# Designing a minibinder against a Thermomonas GIY-YIG nuclease family protein

The target is a GIY-YIG nuclease family protein from Thermomonas, or possibly one domain of it: MPSARHGPAFLYVLRMSGAEDLLKVGLTADPVARWSGFHRRWFEAFDLERSLLVETESRRDAQRLETALHRLLKEHGCPVPLTMRAFAGGATEWYRGASAAARGFVARCGDEGFTVHADARPHVASAMYAQRHMLASVLDQVARNERDGVLTPEEIAAVRDLADAHRAFGAELSALIPADVLELLRLDDQAGGG

The starting design is an 87-residue minibinder: MSEKYQELLDFIESDDPVGDDNPFDLNEFLDEEGLSGGVELTLWEQIFFKQFMRLSLAHNAHKIKSPEDLEKVLTKKTKEFVEIAKQ

Predicted complex (target, then binder):
């Protein structure tokens, strides 16, 4: 199997949730992994139904498309939103008011023969479903840690974010773990949002 | 503990995103150390790996009295995760 640097890649146009038209443009081998790095609650911070993907056979093709799109959107450039984790390339290539232009660009990529997604949500949902057994394994380890008295609030919060990401795409956690672990995750919610 | 295992530990505990801009290549580490079990982890699977390993280190903290103990726990739990990924 080729590594992430040599295999297929995506051009992405990631839309912020909310009324303001704010976009992040970039490339990645794995949109879910990349977008999860921008915000701990990425599955609700971004409007995935209004986010776009262009599949490419190589990172080089994705880079060419990204460069062309950055050039097209140059006059829409804006600072990174303050709520974003601005590292590993997350601080740059933000655009305001550019959704119509970006959508047009992606449509033209489709006309040129690239596979395009005018709605990124189904791609993400499929990826989340494919990995549900790994979520179950993480939750099983949570149960082991709790029984031994070594589970911390920080660990609960991190696992809850991961579990909530899967719930956002339809995972039924009761099918993956025992009820006592599920209750444990809910008890942390009762501690006052801490 | 070897320098490669220190790099693995740093990867596990880092908040940096996996992939694209991360200098650590988990699949290369797994192959070089003979731990891959014939699998190549996707970037999304590596996010689960990091969380699984953090929990595993906390669970096994009482057994870790030396750098050699830490390397043993990392090896054991990495092998456990790879077996899960094969399913």

The site is mostly helical. On the target, it runs from D30, V32 and A33, past Q131, M134, L135 and L162, to a polar patch around Q141, R144, N145 and D148. The binder lays helix 3 along this surface, with further contacts from helix 4 and an early loop.

All structures and effects described here come from computation, not from experiment. Each mutant is built on and compared with the baseline, the best design up to that point.

## S56->W

Binder S56, in helix 3, only grazes target Q141. With tryptophan here, the mutant is predicted to bind far more weakly. The ring rests against Q141, while binder P17 loses contact with target G37. These small changes do not explain so large a drop.

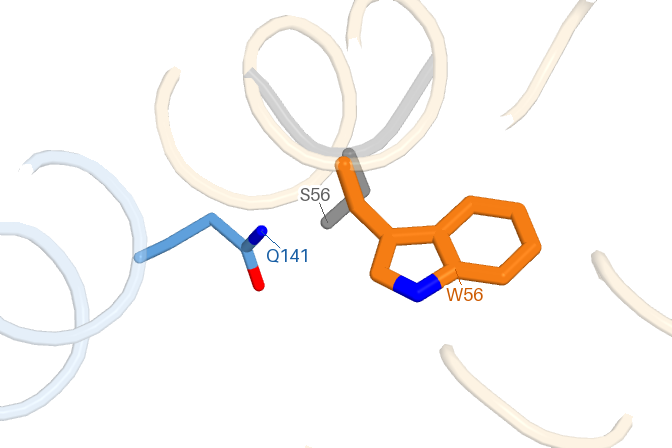
S56->W beside target Q141, with the old side chain gray, the new one orange and target residues blue. The close-ups each come from a single predicted structure, whose polar contacts are dashed; some don't hold up in repeat predictions, and the text doesn't count them.

## W44->D

Binder W44, early in helix 3, lies against target V32, W42, M128, Q131 and L162 and makes a backbone hydrogen bond with target D30. The aspartate mutant underperforms badly in silico, and no reliable binding pose emerges. It probably pays twice, giving up a broad nonpolar surface and placing a negative charge near D30.

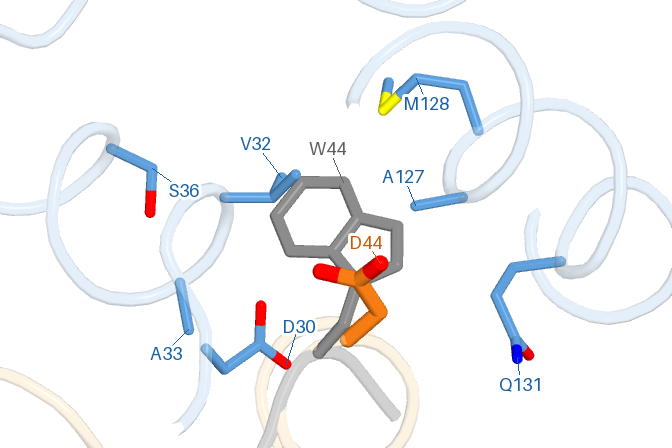
W44->D laid onto the earlier design's pose, among target D30, V32, M128 and Q131.

## D20->V

Binder D20, in the early loop, touches and hydrogen-bonds to target T28. The change to valine is computed to be unfavorable. V20 sits against target R34 and A88 instead. Its side chain cannot hydrogen-bond, and the new packing apparently does not compensate.

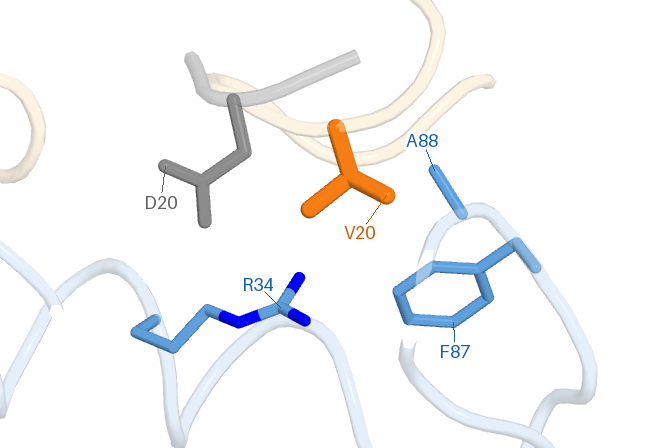
D20->V near target R34, F87 and A88, with the old binder laid onto the new pose.

## I47->E

Binder I47, in helix 3, rests on target A33. Glutamate here is expected to reduce affinity. E47 finds no lasting partner, and the hydrogen bond from binder D20 to target T28 also disappears. The methyl group of A33 likely suits a nonpolar neighbor better than a carboxylate.

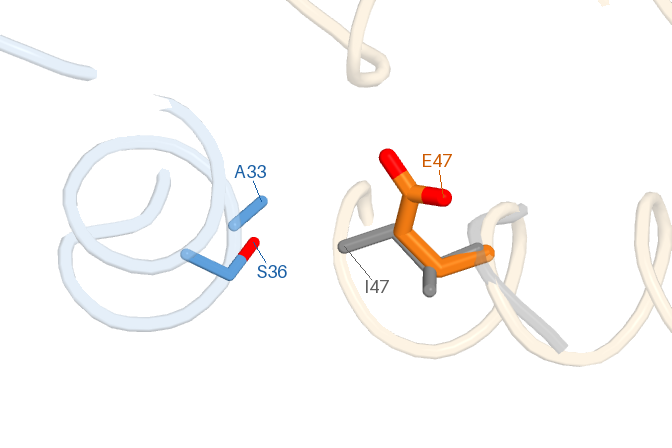
I47->E near target A33 and S36.

## L43->K/W44->R/L55->S

All three positions lie in binder helix 3. L43 touches target D30, W44 covers the surface around target V32 and M128, and L55 meets target Q141, V142, N145 and E155. The mutant is predicted to bind much more weakly.

K43 still touches D30, R44 forms a salt bridge with it, and S55 hydrogen-bonds to N145 and E155. These polar links seem a poor trade for the lost hydrophobic packing, though no single substitution can be blamed.

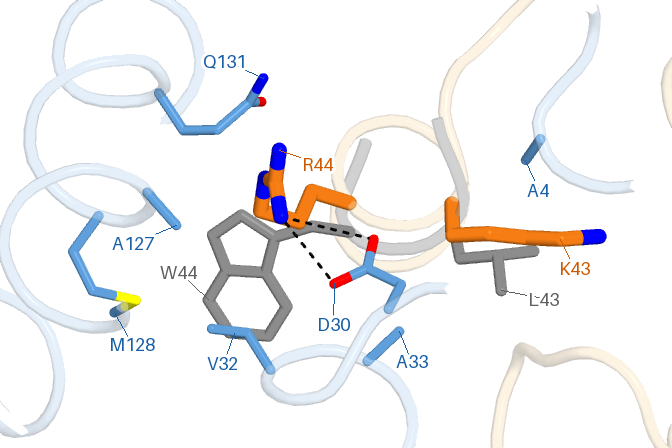
W44->R and L43->K near target D30, V32, A127 and Q131.

## W44->Q/Q51->M

Binder W44 spans target V32, W42, M128, Q131 and L162, while Q51, two turns along the helix, touches target V159. This pair outperforms the starting design in silico and becomes the baseline.

Q44 covers less surface but hydrogen-bonds to target D30 and stays against V32 and Q131. M51 reaches target V138 and L162, and binder F48 also gains V138. Better nonpolar packing in mid-helix may be the reason, but the two effects cannot be separated.

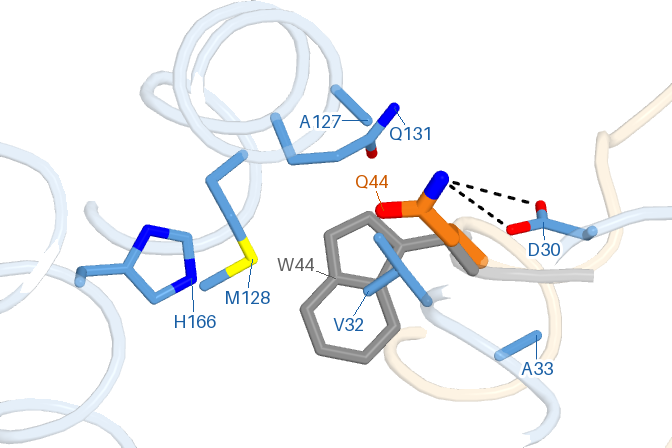
W44->Q among target D30, V32, M128 and Q131.

## Q44->E/E80->Q/A85->E

Binder Q44 hydrogen-bonds to target D30. In helix 4, E80 forms a salt bridge with target R144, and A85 brushes target H133 and M134. The combination is computed to be strongly unfavorable, with no dependable pose. An acid near D30 is again suspect, although neutralizing E80 or placing a charge beside M134 could also contribute.

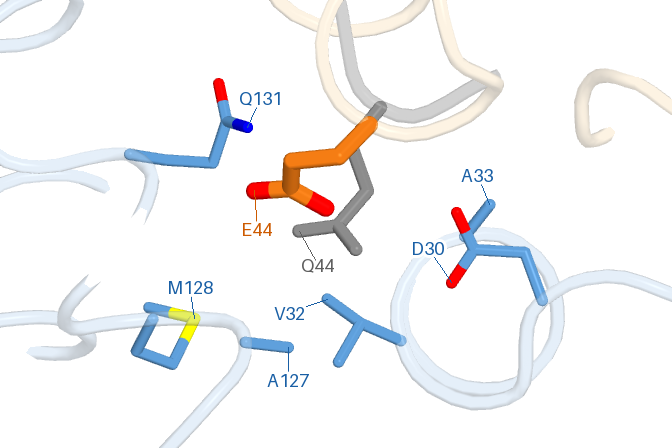
Q44->E near target D30, V32 and Q131.

## E40->N

Binder E40 sits in the loop before helix 3 and has no persistent contact with the target. Asparagine leaves predicted affinity essentially unchanged, so the baseline stands. N40 finds no partner either, which suggests that this side chain matters little to the interface.

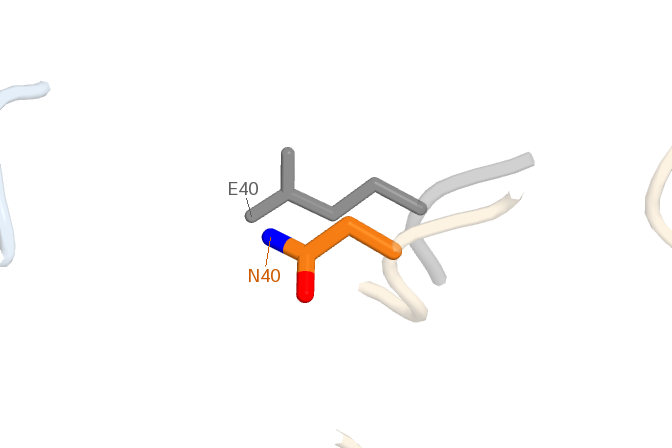
E40->N, with no target residue close enough to be drawn.

## I47->M/F48->D

Binder I47 touches target A33, and F48 nestles among target Q131, M134, L135, V138 and L162. Together the substitutions are expected to reduce affinity sharply. M47 keeps the A33 contact, whereas D48 is left with only a hydrogen bond to Q131. Putting a charge into this largely hydrophobic pocket is the likelier cause.

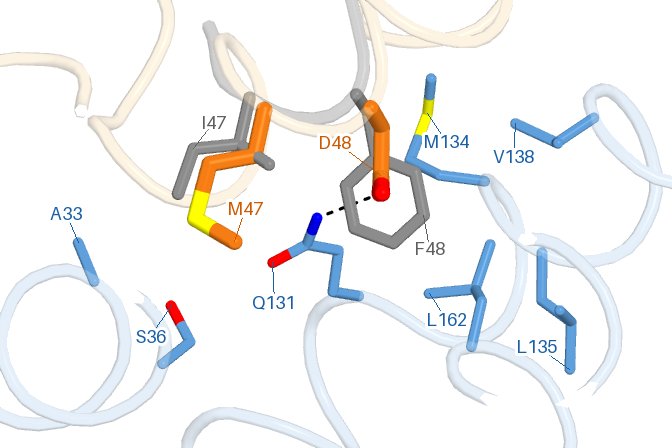
F48->D and I47->M near target A33, Q131, M134, L135 and L162.

## E45->R/L55->F/A58->I

Along binder helix 3, E45 touches target M134, and L55 lies against target Q141, V142 and N145. A58 skims target N145, V150 and E155. The mutant underperforms the baseline in silico.

R45 hydrogen-bonds to target Q131, F55 shifts toward target L151, E155 and V159, and I58 presses on N145 and V150. Meanwhile, binder H59 loses its packing against target D148. The added bulk may disturb the fit at this end of the helix.

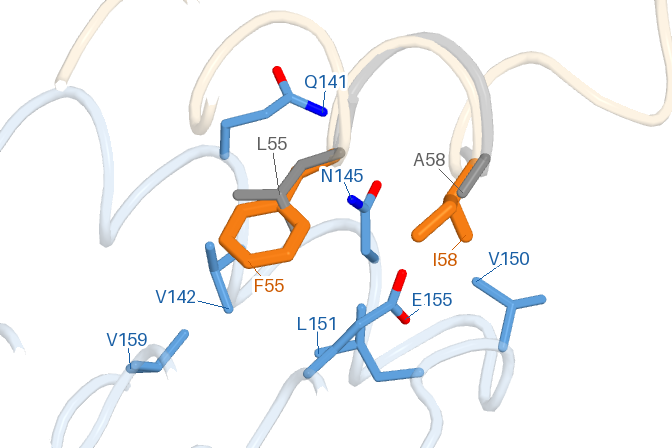
L55->F and A58->I near target V142, N145, V150, L151 and E155.

## Q87->K

Q87, the binder's C-terminal residue, makes only glancing contact with target H133. The lysine mutant performs about the same in silico and is not kept. K87 is just as peripheral, so its charge probably has little to act on.

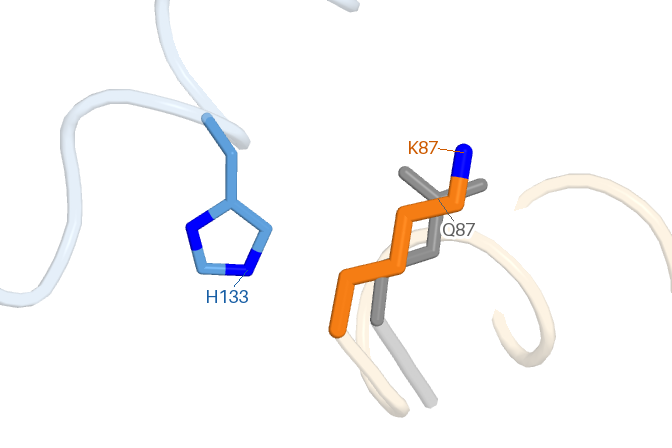
Q87->K beside target H133.

## Q44->L/A85->I

Binder Q44 hydrogen-bonds to target D30 and touches target V32 and Q131, while A85 lies at the edge of target H133 and M134. This mutant is predicted to bind more weakly. L44 adds contact with target A33 but loses the hydrogen bond, and I85 settles against M134. Position 44 may need more than a small nonpolar group, though I85 could share the blame.

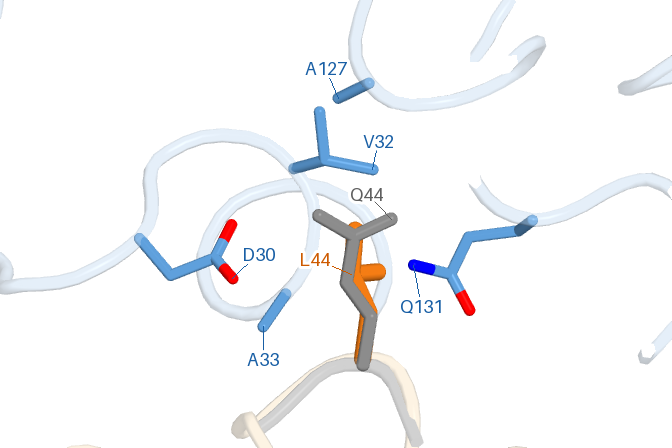
Q44->L near target D30, V32, A33 and Q131.

## F52->W/L55->I

Binder F52 touches target Q141, and L55 reaches target Q141, V142 and N145. The pair is computed to be unfavorable. W52 gains no new partner, while I55 retains the backbone hydrogen bond with N145 but packs only against V142. Binder H59 also loses target R144. Isoleucine branches closer to the backbone and may fit less well than leucine, but it is not tested alone.

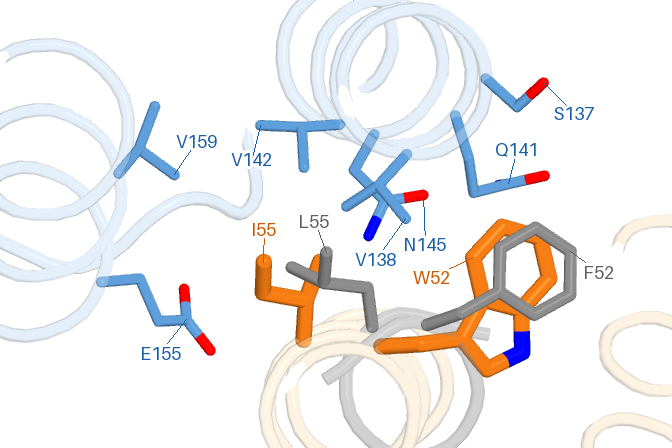
L55->I and F52->W near target Q141, V142 and N145.

## Q44->Y

Binder Q44 sits against target D30, V32 and Q131, with a hydrogen bond to D30. Tyrosine is expected to enhance affinity, and this mutant becomes the baseline.

Y44 packs against target V32, A33, M128 and Q131, makes a backbone hydrogen bond with D30, and gains a hydrogen bond to target H166. Binder D20 also recovers its bond to target T28. This single substitution suggests that the site suits an aromatic ring with a neutral polar tip.

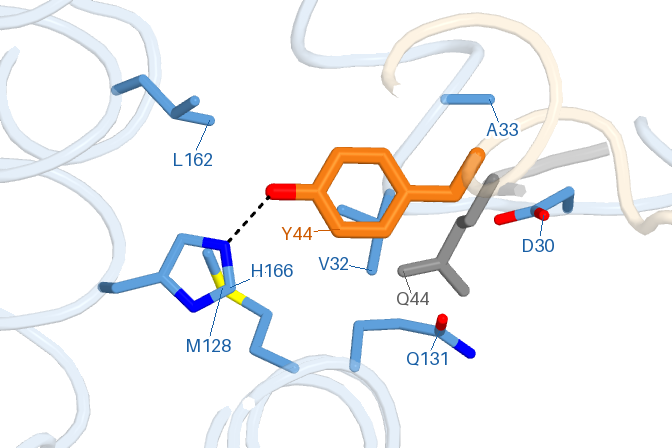
Q44->Y among target D30, V32, A33, M128, Q131 and H166.

## F48->N

Binder F48 occupies the pocket formed by target Q131, M134, L135 and L162. With asparagine, the design underperforms in silico. N48 hardly reaches M134, V138 or L162, and binder D20 loses its contacts with target T28 and A29. Even without a charge, a short polar side chain seems unable to fill this hydrophobic space.

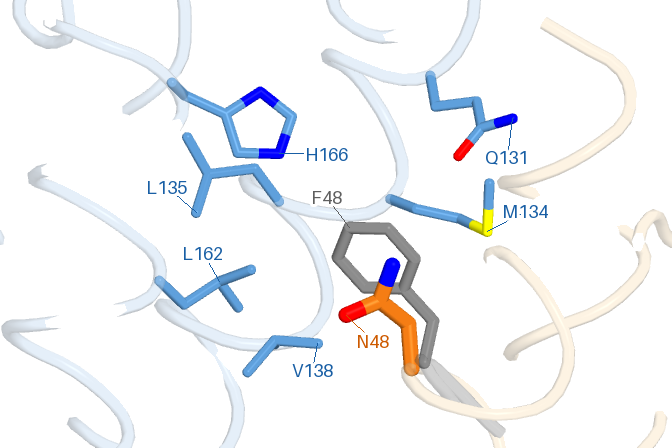
F48->N near target M134, L135, V138 and L162.

## E45->G/F48->L/S56->N

Binder E45 hydrogen-bonds to target Q131 and touches target M134. F48 fills the neighboring pocket, and S56 grazes target Q141. The mutant is predicted to bind more tightly, and all three substitutions enter the baseline.

G45 nearly lets go of Q131, which now hydrogen-bonds to binder T42. L48 holds on to target M134 and L162, N56 rests on Q141, and binder M51 and F52 gain target V138 and S137, respectively. Smaller side chains at 45 and 48 may let the helix seat better, but credit belongs to the set as a whole.

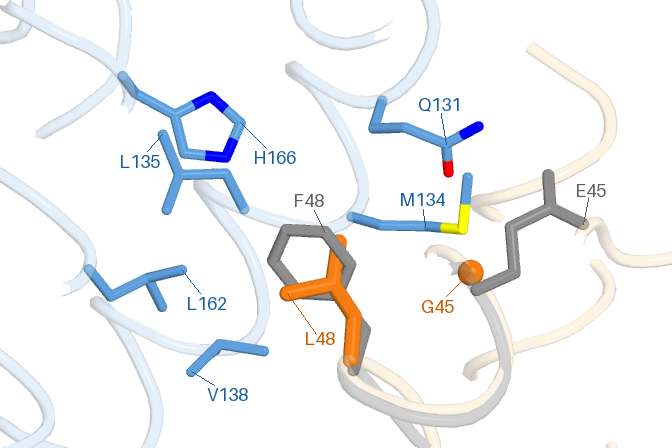
F48->L and E45->G near target Q131, M134, L135 and L162.

## N56->F/I84->V

Binder N56 touches target Q141, and I84, in helix 4, lies against target H133, M134 and S137. The pair is computed to be roughly neutral, so the baseline stays. F56 keeps Q141, V84 loses S137, and small gains and losses elsewhere may cancel. Because phenylalanine is tolerated in this setting, bulk alone is a doubtful explanation for the earlier S56->W result.

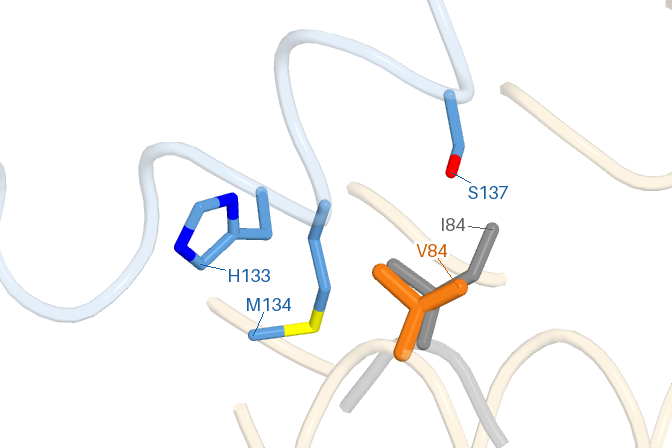
I84->V near target H133, M134 and S137.

## The final design

The best design carries W44->Y/E45->G/F48->L/Q51->M/S56->N. It far outperforms the starting design in silico, and its interface is predicted with confidence.

Its sequence is: MSEKYQELLDFIESDDPVGDDNPFDLNEFLDEEGLSGGVELTLYGQILFKMFMRLNLAHNAHKIKSPEDLEKVLTKKTKEFVEIAKQ

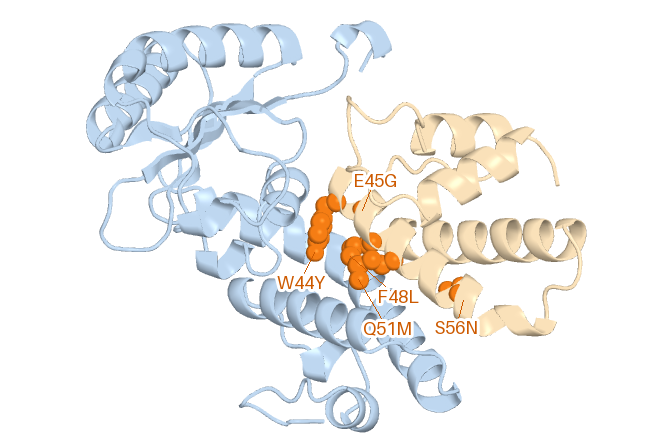
The whole final complex, with the target pale blue, the binder pale orange and side chains that differ from the start as orange spheres.

## What this target wants from a binder

The predictions favor an interface carried by one face of binder helix 3. At position 44, they favor tyrosine, which covers target V32 and A33 and hydrogen-bonds to target H166. The middle of the helix suits nonpolar side chains: isoleucine at 47 against target A33, leucine or phenylalanine at 48 against M134 and L162, and methionine at 51 against V138 and L162.

Farther along, the best design retains F52 and L55, although their alternatives are tested only in combinations. Binder H59 hydrogen-bonds to target D148, and F81 and I84 support the interface from helix 4 around target M134. Positions 40 and 87 appear tolerant of the changes tried.

The predictions disfavor charge at binder position 44, especially an acid near target D30, as well as glutamate at 47 and short polar residues at 48. Valine at 20 and tryptophan at 56 also fare poorly. Extra bulk or a new salt bridge is no guarantee of better predicted affinity: the favored pattern is a well-fitted hydrophobic center with hydrogen bonds around its edge.